Client: The target is a DUF488 family protein from Phormidium, with this sequence: MSLRIQTSCYSKVPPSPRAICISRGMPRGKQYKRYWPLAPGPWFKSVDQDEYRRRYFAQLNQLDPVEVLCDLFELTGQLDPILLCYEPPGQFCHRRLFAEWINAQCPSWEIPEMK

The starting design is an antibody Fv: VH: EVQLQESGPSLVKPSQTLSLTCSVTGDSVTRTLWSWIRKFPGNKLEYMGYIFYGDITKYHPSLKSRISITRDTSKNQYYLQLNSVTTEDTATYYCARGRLKYWGQGTSVTVSS VL: DIVLTQSPATLSVTPGDSVSLSCRASQSVPLGLHWYQQKSHESPRLLIKYMFELMSGIPSRFSGSGSGTDFTLSINSVETEDFGMYFCQQSRGGTATFGGGTKLEIK

How does it sit?

Consultant: Every structure and binding effect here comes from computation, not measurement. Numbering is sequential along each chain; binder residues carry VH or VL, and the rest belong to the target.

VH Phe52 lies against a hydrophobic patch of Leu3, Val66, Leu69 and Trp109, with VH Leu33 on Cys70. VH Arg99 forms salt bridges with Glu67 and Asp71 on a helix, while VH Tyr50 and VH Lys58 engage Asp64. VL Leu31 rests on Pro37, and VL Arg92 and VL Gly93 hydrogen-bond to Gln62.

Client: What is expected from a candidate with VH R31F and VH R99S?

Consultant: Binding is likely much impaired. VH Arg31 only grazes Met1, but serine cannot keep the salt bridges of VH Arg99. That loss may matter, though the candidate has no reliable pose and the substitutions cannot be judged separately. The starting design remains the baseline.

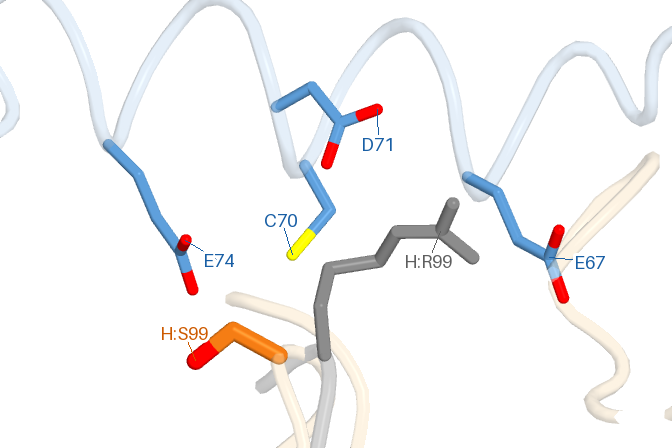
VH R99S, laid onto the earlier pose near Glu67, Cys70, Asp71 and Glu74, with the old side chain gray, the new one orange and target residues blue. Here and below, any dashes link polar atoms that lie close in one sampled model; the text follows the consensus of the predictions, so the two can differ.

Client: Do VH T32Q and VH F52L compromise recognition?

Consultant: Yes, predicted recognition suffers badly, so both are dropped. VH Thr32 lightly touches Cys70 and Glu74, while VH Phe52 covers the hydrophobic patch. Leucine may cover it less well, or glutamine may crowd the helix, but there is no dependable pose to tell.

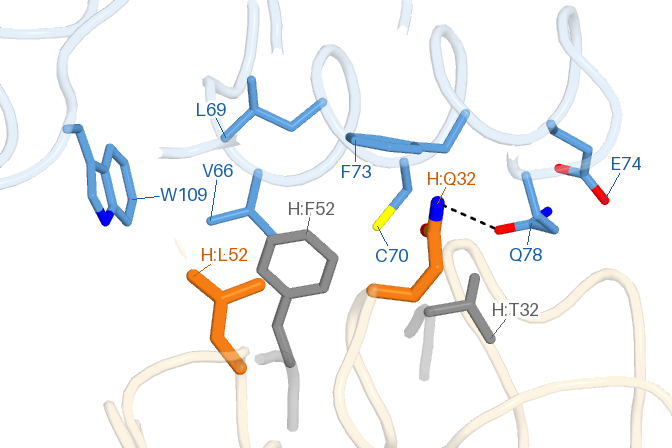
VH T32Q and VH F52L with Val66, Leu69, Cys70, Glu74 and Trp109.

Client: Is VL M51L harmful or helpful?

Consultant: Neither, by the prediction. Neither side chain makes a lasting contact with the target from this CDR-L2 position, and methionine stays.

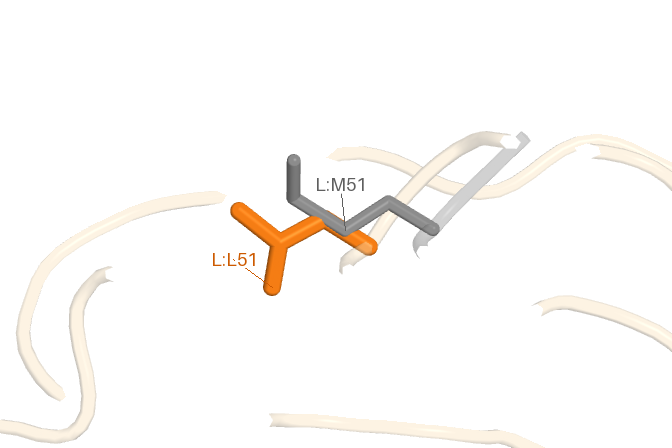
VL M51L, with no target residue close enough to draw.

Client: If the binder carried VH R99E, would binding get stronger?

Consultant: No, it is predicted to weaken, so arginine stays. The candidate's pose is uncertain, but replacing the positive partner of Glu67 and Asp71 with another acid plausibly turns attraction into repulsion.

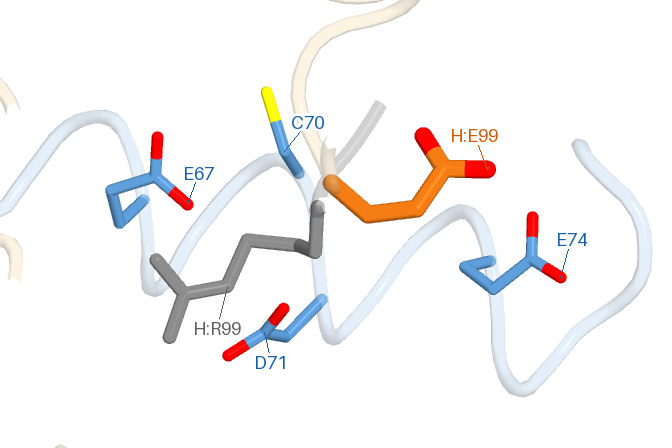
VH R99E with Glu67, Cys70, Asp71 and Glu74.

Client: Would you expect VH T32S with VH R99N to loosen the hold?

Consultant: No, the modelled hold tightens. VH Ser32 hydrogen-bonds to Glu74, which threonine only brushes. VH Asn99 gives up the salt bridges but still lies against Glu67 and Cys70, hydrogen-bonding to Asp71 and the Glu67 backbone. Elsewhere, VH Arg31 gains a hydrogen bond to the Gln78 backbone, and VL His34 gains one to Glu67.

Well-placed neutral donors therefore seem to suit this acidic helix, though neither substitution can take sole credit. Both enter the baseline.

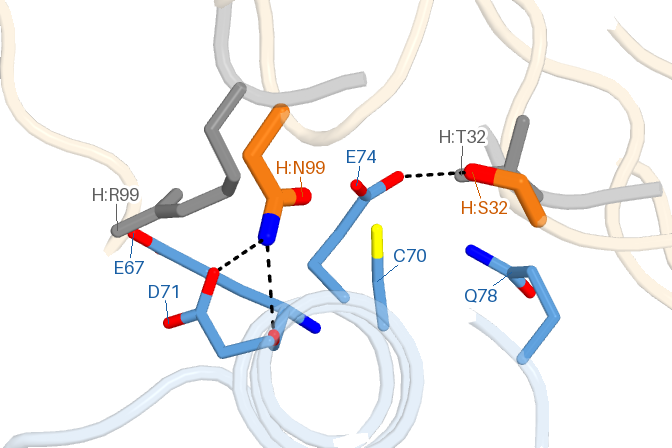
VH T32S and VH R99N with Glu67, Cys70, Asp71, Glu74 and Gln78.

Client: How should VH G98P compare with that baseline?

Consultant: It likely binds far worse. VH Gly98 in CDR-H3 skims Cys70 and Glu74, and the proline candidate cannot be placed with confidence. Proline's rigid ring may distort the loop that presents VH Asn99. Glycine stays.

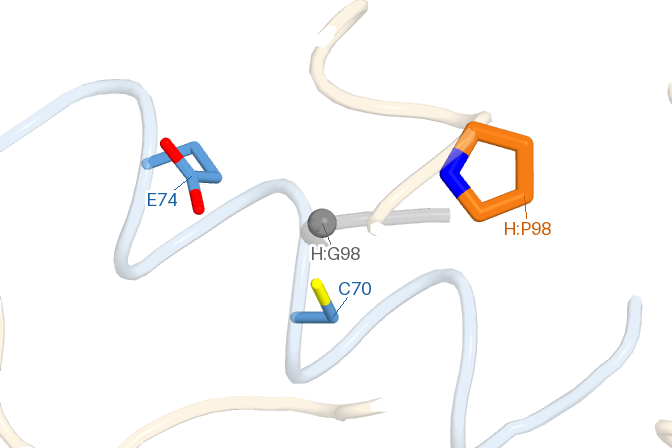
VH G98P, laid onto the earlier pose beside Cys70 and Glu74.

Client: Does VL G32L compromise recognition?

Consultant: No, predicted recognition improves greatly. Glycine has no stable contact here in CDR-L1, whereas leucine reaches Leu63, probably burying more hydrophobic surface.

The wider interface also adjusts. VH Tyr50 and VH Lys58 regain their bonds to Asp64, and VH Leu33 trades Val66 for Glu67. VH Arg31 loses its bond to the Gln78 backbone, and VL Pro30 its packing against Gln62. This candidate becomes the baseline.

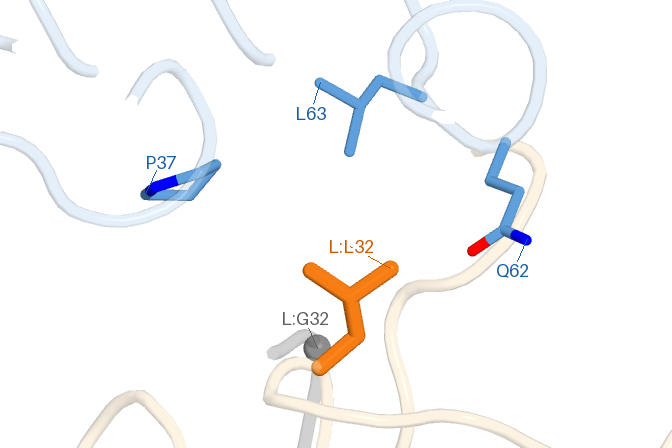
VL G32L with Pro37, Gln62 and Leu63, the old binder laid onto the new pose.

Client: Does VH K58R help or harm?

Consultant: Neither, as computed. Both residues form a salt bridge with Asp64, suggesting that either positive side chain serves. VH Tyr53 loses its packing against Met1, and the baseline keeps lysine.

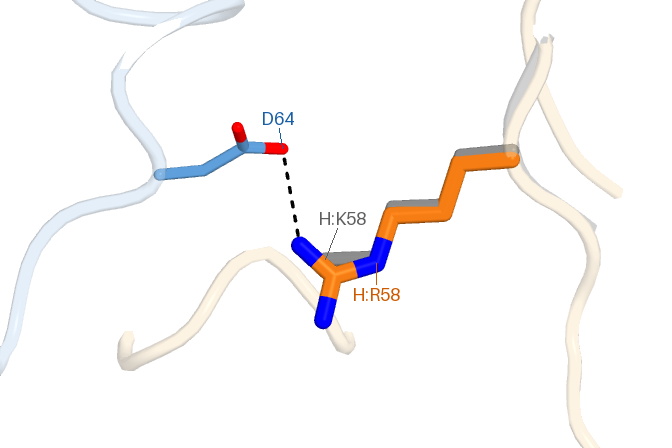
VH K58R beside Asp64.

Client: With VH N99S and VL G94R, would binding strengthen?

Consultant: No, it is expected to weaken sharply. VH Ser99 bonds to Glu74 in place of asparagine's partners, Glu67 and Asp71, while VH Ser32 loses its own bond to Glu74. VL Gly94 scarcely meets Asp64 and Glu67, whereas arginine presses against Asp64 and Pro65 without a salt bridge. The rearranged bonds, the added bulk or both could be responsible, and neither substitution is kept.

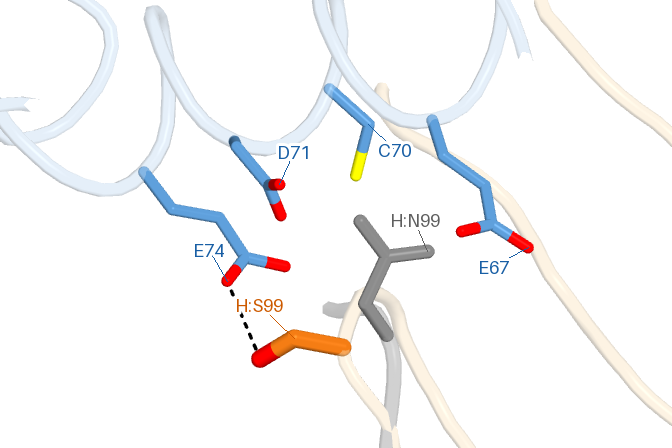
VH N99S with Glu67, Cys70, Asp71 and Glu74.

Client: Would VL F52S loosen the hold?

Consultant: No, the predicted hold is about the same. VL Phe52 rests on Trp36 and serine loses that contact, so it seems to contribute little. The baseline is unchanged.

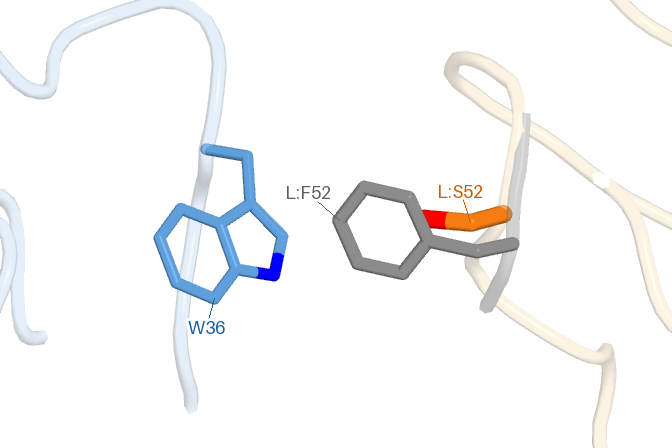
VL F52S beside Trp36.

Client: And what is the outlook for VL F52Y?

Consultant: Binding is likely comparable to the baseline. Tyrosine keeps the aromatic ring but has no steady contact with Trp36, which again suggests that contact is dispensable. Phenylalanine stays.

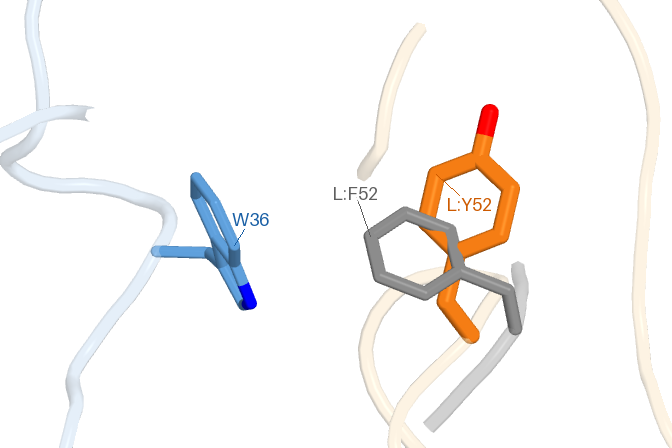
VL F52Y beside Trp36.

Client: Is recognition compromised by VH V29A?

Consultant: No, modelled recognition improves. Valine makes no persistent target contact, yet the smaller alanine sits against Gln78. Nearby, VH Arg31 gains a hydrogen bond to the Ser2 backbone and contacts with Leu3 and Phe73, although VH Asn99 comes away from Cys70. Trimming the side chain may let CDR-H1 settle closer to the target. Alanine joins the baseline.

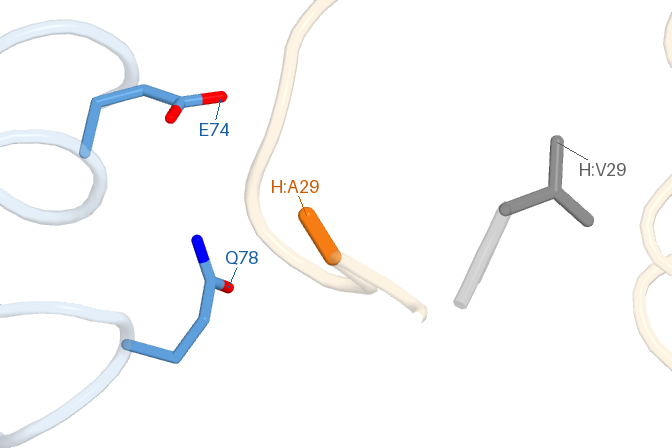
VH V29A with Glu74 and Gln78, the old binder laid onto the new pose.

Client: Is VH T30N harmful or helpful?

Consultant: Apparently neither, in the prediction. Both small polar residues only graze Gln78, and threonine is retained.

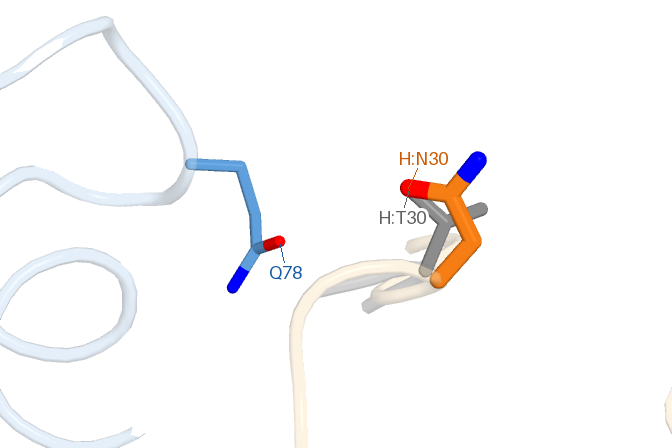
VH T30N beside Gln78.

Client: Would a candidate carrying VL R92V bind more strongly?

Consultant: No, computed binding stays about level. In this baseline VL Arg92 only brushes Gln62, as does valine. VL Tyr50 gains contact with Trp36, while VH Arg31 loses its bond to Ser2. The substitution is not adopted.

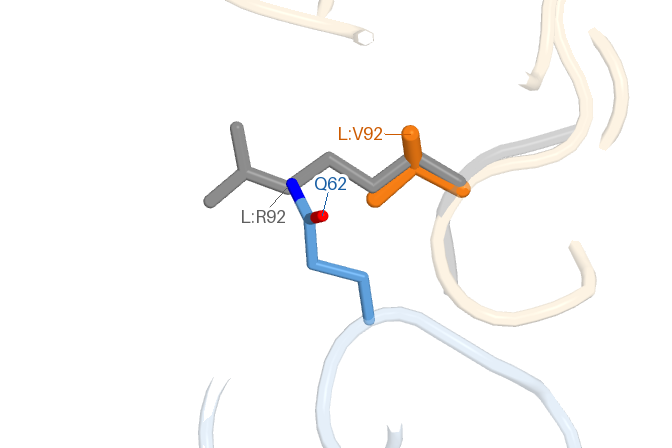
VL R92V beside Gln62.

Client: Would you expect VH R31Y to loosen the hold?

Consultant: No, the expected hold hardly changes. Tyrosine keeps the Phe73 contact and the bond from its own backbone to Gln78. It lacks arginine's salt bridge with Asp80, contact with Leu3 and bonds to the Ser2 and Gln78 backbones. VH Phe52 and VH Tyr53 also leave Leu3, while VH Leu33 gains Val66. The contacts do not explain why these losses cost so little. Arginine stays.

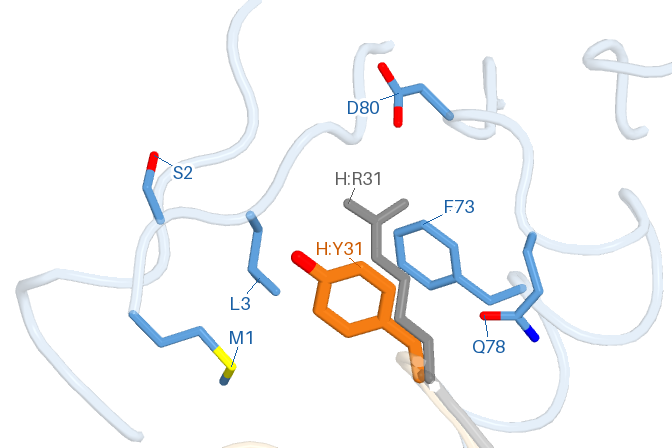
VH R31Y with Met1, Ser2, Leu3, Phe73, Gln78 and Asp80.

Client: Which design comes out best overall?

Consultant: The one carrying VH V29A, VH T32S, VH R99N and VL G32L. It is predicted to bind far better than the start, with a confidently modelled interface. Its sequence is: VH: EVQLQESGPSLVKPSQTLSLTCSVTGDSATRSLWSWIRKFPGNKLEYMGYIFYGDITKYHPSLKSRISITRDTSKNQYYLQLNSVTTEDTATYYCARGNLKYWGQGTSVTVSS VL: DIVLTQSPATLSVTPGDSVSLSCRASQSVPLLLHWYQQKSHESPRLLIKYMFELMSGIPSRFSGSGSGTDFTLSINSVETEDFGMYFCQQSRGGTATFGGGTKLEIK

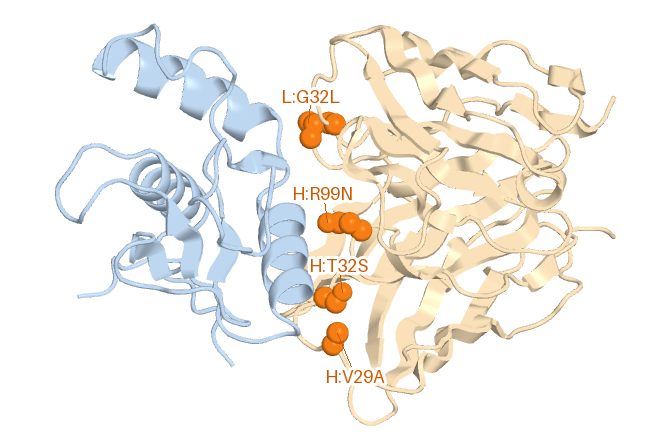
The whole final complex, with the target pale blue, the binder pale orange and side chains that differ from the start as orange spheres.

Client: So what does this target want from a binder?

Consultant: The predictions favor a hydrophobic leucine at VL 32 against Leu63, a small side chain at VH 29 near Gln78, and the polar pair VH Ser32 and VH Asn99 facing Glu67, Asp71 and Glu74. The favored design also keeps aromatic VH Phe52 on the patch around Val66 and Leu69, and meets Asp64 with VH Tyr50 and a positive residue at VH 58. VH 30 and 31 and VL 51, 52 and 92 tolerate the single substitutions tried.

They argue against an acid at VH 99 and proline at VH 98. Serine at VH 99, leucine at VH 52, glutamine at VH 32 and arginine at VL 94 also warrant caution, though each appears only alongside another substitution.